Scientist: The target is a DUF7344 domain-containing protein from Halegenticoccus.

Target sequence: MAAENSELSGRDEVNDVSELLSNPRRQYVVEALDASDGDSVELAALVDDVRELEAADSGGVTDDRTAVALELHHVHLPKLADIGVATYDADRKRVTPDRTRVADLLRAAKEAYRLLSSDA

Starting nanobody, numbered sequentially: EVQLQASGGGFVQPGGSLRLSCAASGSTSSIQYIGWFRQAPGKEREFVSAIRSDVSSSSYYADSVKGRFTISRDNSKNTVYLQMNSLRAEDTATYYCAPLNYNDDSDFYDYWGQGTQVTVSS

Predicted starting complex, target first:
């Protein structure tokens, strides 16, 4: 059972990395979750962290807090939950990351970026 | 107080188009976003699209509708439109528009108006 899941999960990991890389804000969400402490993260804190990361990369330009919150709540957190990176309690507005999955996904994304940008 | 009314639904064949309207009565100055949501029988209500109420008119879309739906706003009227192209059977739902304001203590979806039915069937 575990060995068969490992072989099939290789293709699932490629799909998960592709899904992550397809949206810059979703990448920032995963980065913010990786850097966070504790068992869970409030949506409000995650929104602020994502806005800070975006501003750093764009010279201080980012969407307002409400726009970021709307997109995280309705799009990115549900998507990340679908791929097993976190669970999202929408009523409480709390995210519980799977920290092993988060770290694994970021590592895989960095490897994909390295291969695209240079001869590895 | 603001009231939002969705209209423009109907019956359409797969691949067809419809344009929905969300008309506001009253002042929209306290509204950050106007959003479209939909709900099919037996399913949870889901986000479709949102547009800022100010001059920036920044817009957002659910992945399932990107490239097919376009949200827009008439600056001279209190009306937001949802242009739905390349419609599919899974787009069949009651569509609602609602004001979206965010703060730490409030729900996103407190003020639902009447919906408009979109039915995509051959």
């Amino acid at each position: 059972m575990a060995a068969e899941n490992s072989e099939l999960s290789g293709r699932d990991e490629v799909n998960d990395v592709s899904e992550l890389l397809s949206n810059p804000r979703r990448q920032y969400v995963v980065e913010a979750l990786d850097a966070s402490d504790g068992d869970s993260v409030e949506l409000a804190a995650l929104v602020d962290d994502v806005r800070e990361l975006e501003a750093a990369d764009s010279g201080g330009v980012t969407d307002d807090r409400t726009a970021v919150a709307l997109e995280l709540h309705h799009v990115h957190l549900p998507k990340l939950a679908d791929i097993g990176v976190a669970t999202y309690d929408a009523d409480r507005k709390r995210v519980t990351p799977d920290r092993t999955r988060v770290a694994d996904l970021l590592r895989a994304a960095k490897e994909a970026y390295r291969l695209l940008s240079s001869d590895a | 107080e603001v009231q939002l009314q969705a209209s423009g639904g109907g019956f359409v064949q797969p691949g067809g188009s419809l344009r929905l309207s969300c008309a506001a009565s009253g002042s929209t100055s306290s509204i950050q976003y106007i959003g479209w949501f939909r709900q099919a029988p037996g399913k949870e209500r889901e986000f479709v699209s949102a547009i800022r109420s100010d001059v920036s008119s920044s817009s957002y879309y659910a992945d399932s509708v990107k490239g097919r739906f376009t949200i827009s706003r008439d600056n001279s009227k209190n009306t937001v439109y949802l242009q739905m192209n390349s419609l599919r059977a899974e787009d069949t739902a009651t569509y609602y528009c609602a004001p979206l304001n965010y703060n730490d203590d409030s729900d996103f979806y407190d003020y639902w108006g009447q919906g408009t039915q979109v039915t995509v069937s051959s």

Colleague: Every structure and binding verdict here comes from computation, with no measurement behind it.

Scientist: What do the binder's CDR3 replacements L100I and S106L do?

Colleague: They are predicted to strengthen binding greatly. Ser106 offers only a backbone hydrogen bond to target Lys93, whereas Leu106 rests against Ala69, His73 and Lys93, its backbone bonding to His74. Ile100 merely grazes target Leu70, which Leu100 packed against. Leucine's added nonpolar surface plausibly helps, though neither replacement is tested alone. This becomes the working design.

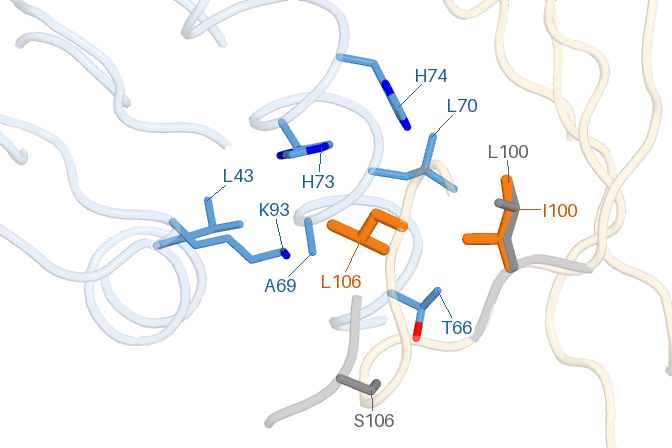
L100I and S106L near target Ala69, Leu70, His73 and Lys93, with old side chains gray, new ones orange and target residues blue. The close-ups each come from a single predicted structure, whose polar contacts are dashed; some don't hold up in repeat predictions, and the text doesn't count them.

Scientist: What about Y33L in CDR1, with Y102R in CDR3?

Colleague: The modelled interface deteriorates sharply, and no reliable pose emerges. In the working design, Tyr33 covers target Thr66, Ala67 and Leu70 and hydrogen-bonds to Asp64, while Tyr102 lies against Arg65, Thr66 and Ala69. Losing both rings and bringing a positive charge near Arg65 may be responsible.

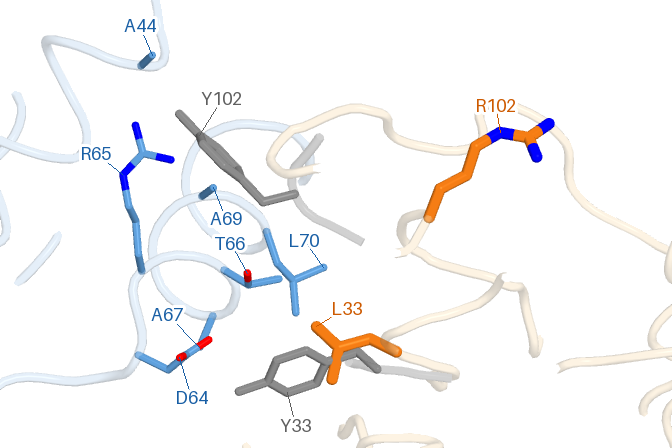
Y33L and Y102R beside target Asp64, Arg65, Thr66 and Leu70.

Scientist: And Y102R alongside Y33D and the CDR2 replacement R52K?

Colleague: That variant is far inferior by the score, again without a dependable pose. Asp33 would put a negative charge near target Asp64 and nonpolar Leu70. Lys52 stays positive but might not reproduce Arg52's salt bridge to Asp64. Both variants share Y102R, but neither isolates it.

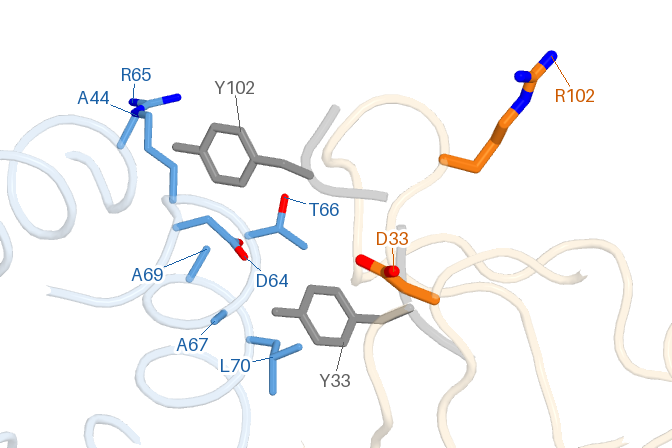
Y102R and Y33D near target Asp64, Arg65 and Leu70, overlaid on the earlier pose.

Scientist: Suppose those tyrosines change through Y33F and Y102I instead?

Colleague: This is expected to enhance affinity. Phe33 gives up the hydrogen bond to target Asp64 but still covers Thr66, Ala67 and Leu70. Ile102 meets Thr66 and Leu70, leaving Arg65 and Ala69. The pose shifts: binder Leu106 reaches target Ala44 and Val47, Asp104 gains a backbone hydrogen bond to Arg65, and Gln32 leaves Thr66. Broader hydrophobic packing probably outweighs the lost polar contacts. Both replacements join the working design.

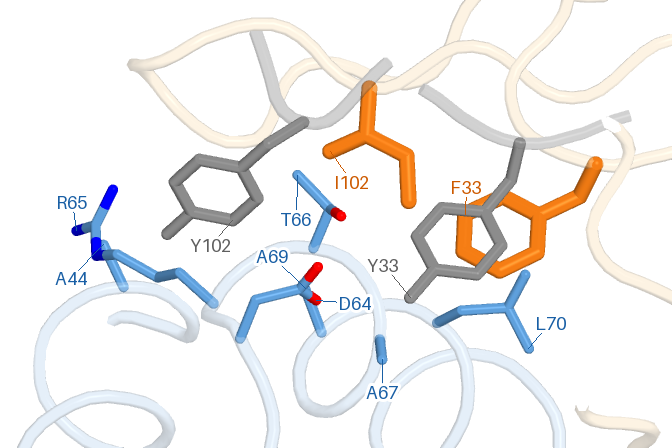
Y33F and Y102I beside target Thr66, Ala67 and Leu70.

Scientist: How does F33L fare with F108R in CDR3?

Colleague: It is predicted to weaken binding severely, and the model cannot place the binder with confidence. Phe108 ordinarily nestles among target Ala69, Leu70, His73, His74 and Lys93. Arginine may suit that partly nonpolar site poorly, especially beside a lysine, but Phe33's ring disappears too.

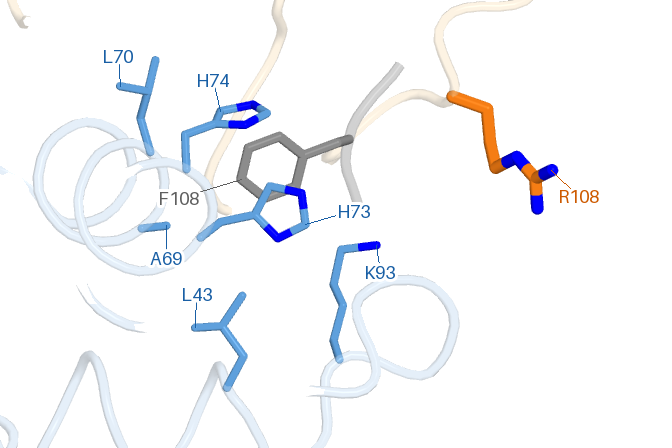
F108R near target Leu70, His73, His74 and Lys93, overlaid on the earlier pose.

Scientist: What if F33Y and I100L restore two original residues, together with L106E?

Colleague: The modelled interface deteriorates greatly. Tyr33 keeps target Thr66 and Leu70 but loses Ala67, and Leu100 still meets Leu70. Glu106 trades leucine's packing against Ala44, Val47, Arg65 and Ala69 for a backbone hydrogen bond to Lys93, and binder Asp104 loses its bond to Arg65. Burying a carboxylate is costly, which could explain the retreat from that patch.

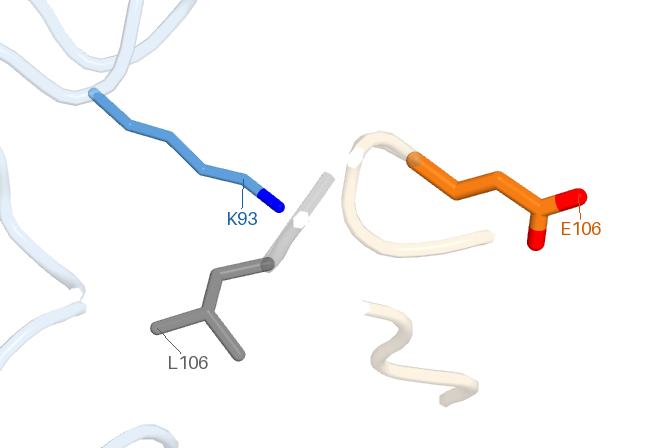
L106E near target Lys93, with the old binder overlaid on the new pose.

Scientist: Then R52E, L106Q and F108S?

Colleague: Together they are expected to reduce affinity. Glu52 cannot form arginine's salt bridge to target Asp64 and only brushes Ala67. Polar Gln106 and Ser108 make no lasting contact where leucine and phenylalanine packed broadly. Binder Ile102 picks up target Ala69 and His73, and Gln32 regains Thr66, apparently without making up the loss.

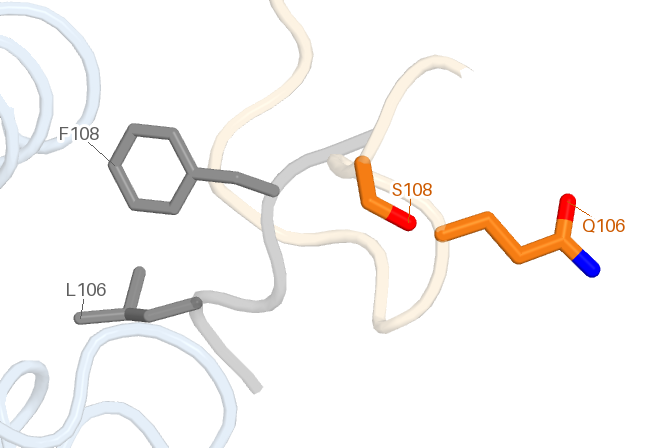
F108S and L106Q, with the old binder overlaid on the new pose and no target residue close enough to draw.

Scientist: What comes of F33I, S56G and I102F?

Colleague: By the score, the result is far inferior. Ile33 keeps the same target partners, and CDR2 position 56 has no stable contact either way. Phe102 holds Thr66 but exchanges Leu70 for Leu43 and Ala69, while binder Leu106 loses Val47 and Arg65. The larger ring may unsettle the loop's fit.

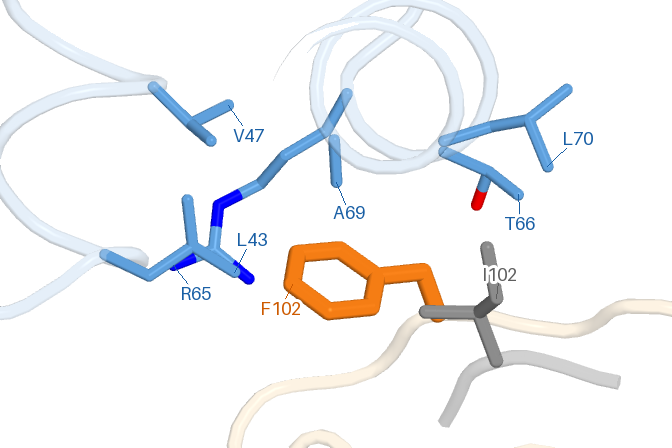
I102F among target Leu43, Thr66, Ala69 and Leu70.

Scientist: And F33M paired with R52G?

Colleague: A large loss of affinity is expected. Met33 touches target Thr66 and Ala67 but misses Leu70, and Gly52 forfeits the Asp64 salt bridge. Binder Tyr60 and Ile102 also leave Leu70, although Phe47 reaches it. The pair seems to loosen both an electrostatic anchor and the packing beside it.

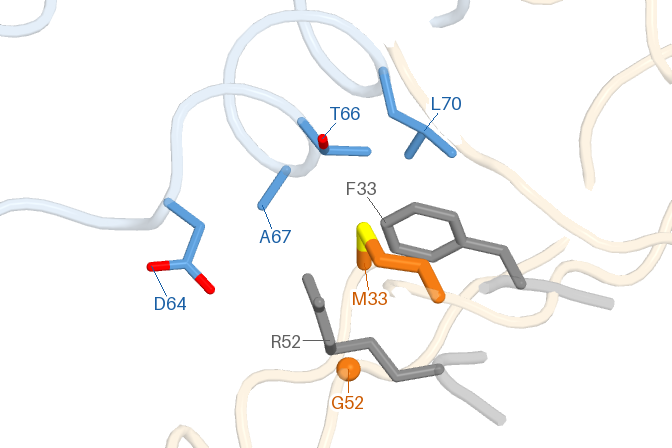
F33M and R52G near target Asp64, Thr66, Ala67 and Leu70.

Scientist: What happens with A50V, R52Y and L106R?

Colleague: Binding is predicted to weaken drastically, with no trustworthy pose. Ala50, in CDR2, normally touches target Leu70, where valine might crowd it. Tyr52 lacks the charge to pair with Asp64, and Arg106 would bring a positive charge toward Val47 and Arg65. Any of these could contribute.

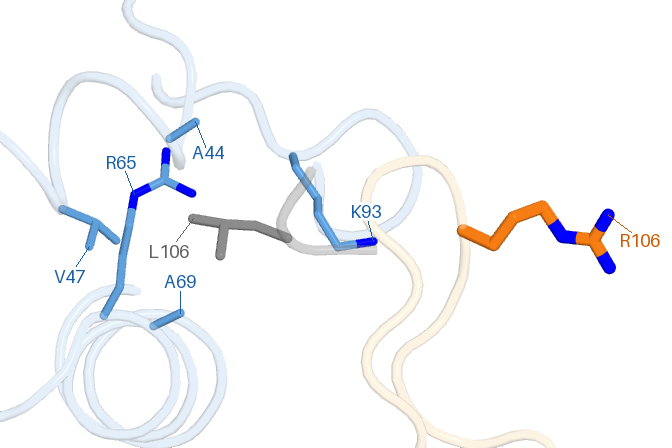
L106R near target Ala44, Val47 and Arg65, overlaid on the earlier pose.

Scientist: How about A50P, D104Y and L106H?

Colleague: The modelled interface deteriorates badly, leaving the binder's placement uncertain. Proline could distort the strand carrying position 50 against target Leu70. Tyr104 might disturb the backbone bond to Arg65, and histidine is more polar than the leucine covering Ala44 and Val47. Without a pose, these remain conjectures.

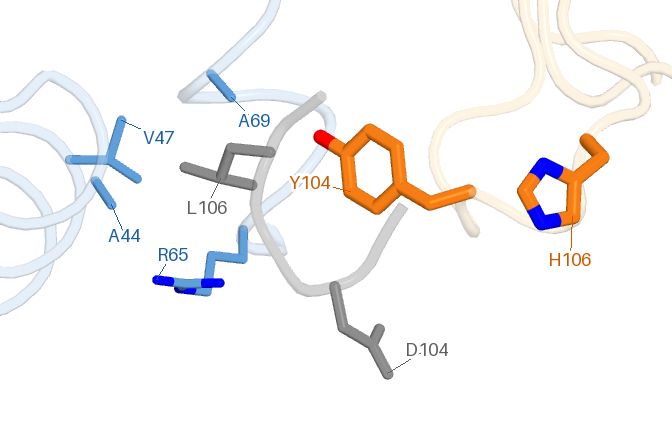
L106H and D104Y near target Ala44, Val47 and Arg65, overlaid on the earlier pose.

Scientist: What do the CDR3 isoleucines yield with I100N and I102V?

Colleague: A variant far inferior by the score. Both isoleucines pack against target Leu70, and Ile102 also meets Thr66; neither polar Asn100 nor shorter Val102 keeps a stable contact. Binder Ala50 loses Leu70 too, and Leu106 loses Val47 and Arg65, suggesting that these side chains support their neighbours' fit.

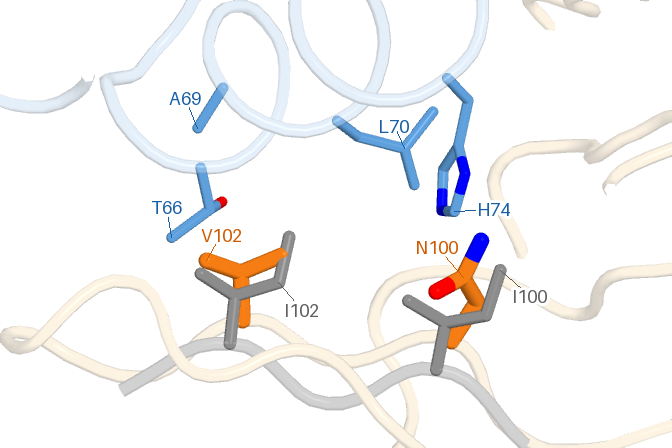
I102V and I100N near target Thr66 and Leu70.

Scientist: And I100Y, D104G and F108L?

Colleague: They are expected to reduce affinity greatly. Tyr100 keeps target Leu70 and adds His74, but Gly104 loses the backbone bond to Arg65, and Leu108 holds none of phenylalanine's contacts. Binder Leu106 also leaves Ala44 and Val47. Hydrophobicity alone may be insufficient at 108, though glycine could also be loosening the loop.

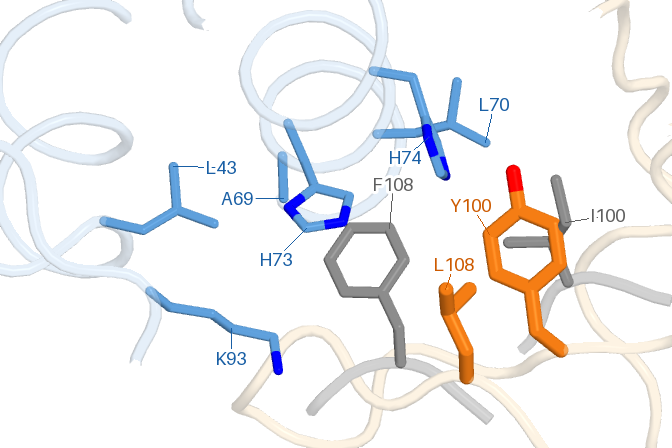
F108L and I100Y near target Leu70, His73 and His74.

Scientist: What about N101Y, N103S and D110I, also in CDR3?

Colleague: The modelled interface improves. Positions 101 and 103 have no persistent target contact before or after, and Ile110 only skims target His74, where Asp110 had no stable contact. The contacts do not explain the gain, although an effect on loop shape is conceivable. All three enter the working design.

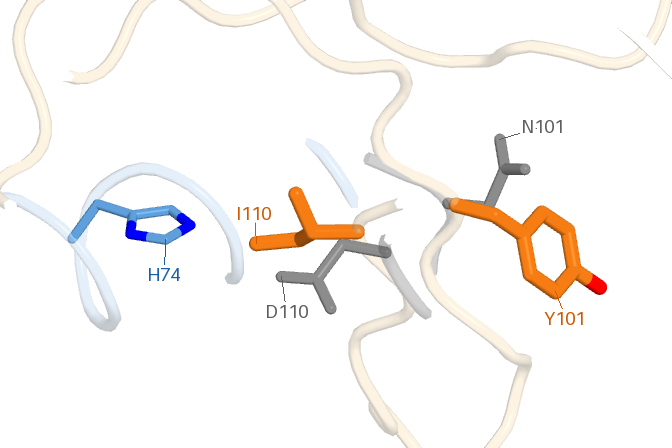
D110I and N101Y with target His74.

Scientist: How do I100A and L106Y compare with that?

Colleague: They are predicted to weaken binding substantially. Ala100 no longer reaches target Leu70. Tyr106 retains leucine's partners, Ala44, Val47, Arg65 and Ala69, but binder Asp104 loses its backbone bond to Arg65. A gap at 100 or extra bulk at 106 could be the cause.

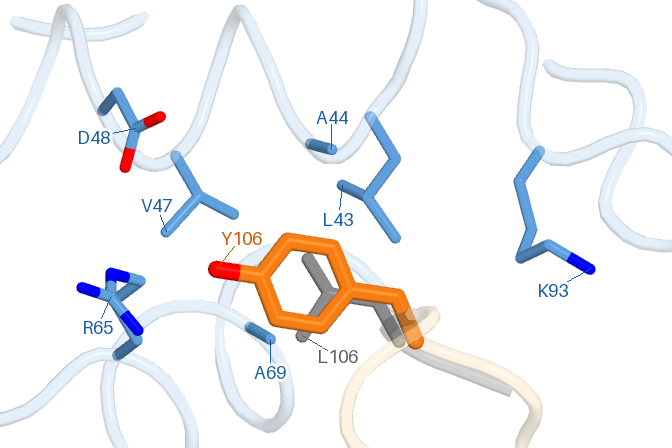
L106Y among target Ala44, Val47, Arg65 and Ala69.

Scientist: And S29D with S30G in CDR1?

Colleague: Predicted affinity is essentially unchanged. Neither position holds a steady target contact before or after, which probably explains the tolerance. The working design stays as it is.

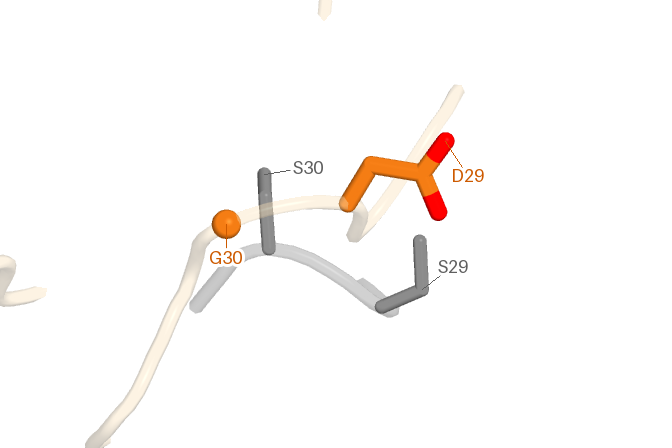
S29D and S30G, with no target residue close enough to draw.

Scientist: Which design comes out best overall?

Colleague: The one carrying Y33F, L100I, N101Y, Y102I, N103S, S106L and D110I. It is far superior to the start by the score, and its interface is confidently predicted.

Final sequence: EVQLQASGGGFVQPGGSLRLSCAASGSTSSIQFIGWFRQAPGKEREFVSAIRSDVSSSSYYADSVKGRFTISRDNSKNTVYLQMNSLRAEDTATYYCAPIYISDDLDFYIYWGQGTQVTVSS

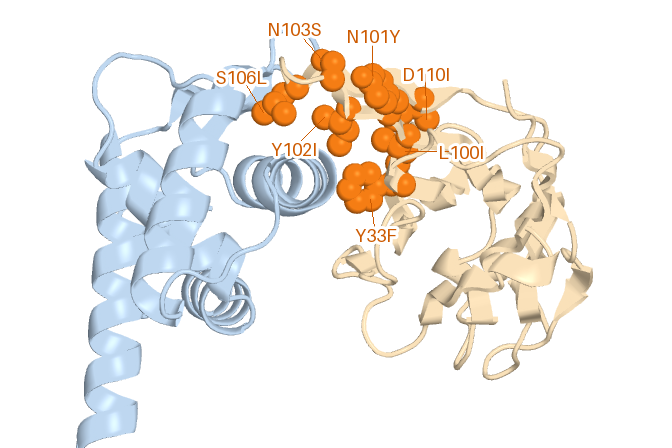
The whole final complex, with the target pale blue, the binder pale orange and side chains differing from the start as orange spheres.

Scientist: So what does this target want from a binder?

Colleague: The predictions favor close hydrophobic packing along the target helix bearing Thr66, Ala69 and Leu70. Binder Phe33, Ala50, Tyr60, Ile100, Ile102 and Phe108 surround Leu70, with the Phe108 ring also reaching His73 and Lys93. Leu106 extends the coverage to target Ala44 and Val47, while framework Phe37 and Phe47 meet His74. The favored polar anchors are binder Arg52's salt bridge to target Asp64 and Asp104's backbone bond to Arg65. Binder Asp63 also pairs with target Arg26, despite a like charge nearby at Glu19.

The predictions disfavor charged or polar replacements at 106 and 108, losing the ring at 33 or 108, shrinking 100 or 102, and removing the positive charge at 52. Extra bulk is no sure remedy, since aromatic replacements at 100, 102 and 106 all appear in inferior variants. Because replacements come in groups, these preferences are inferences, best supported as a combination: aromatic rings at 33 and 108, branched aliphatic side chains at 100, 102 and 106, and arginine at 52.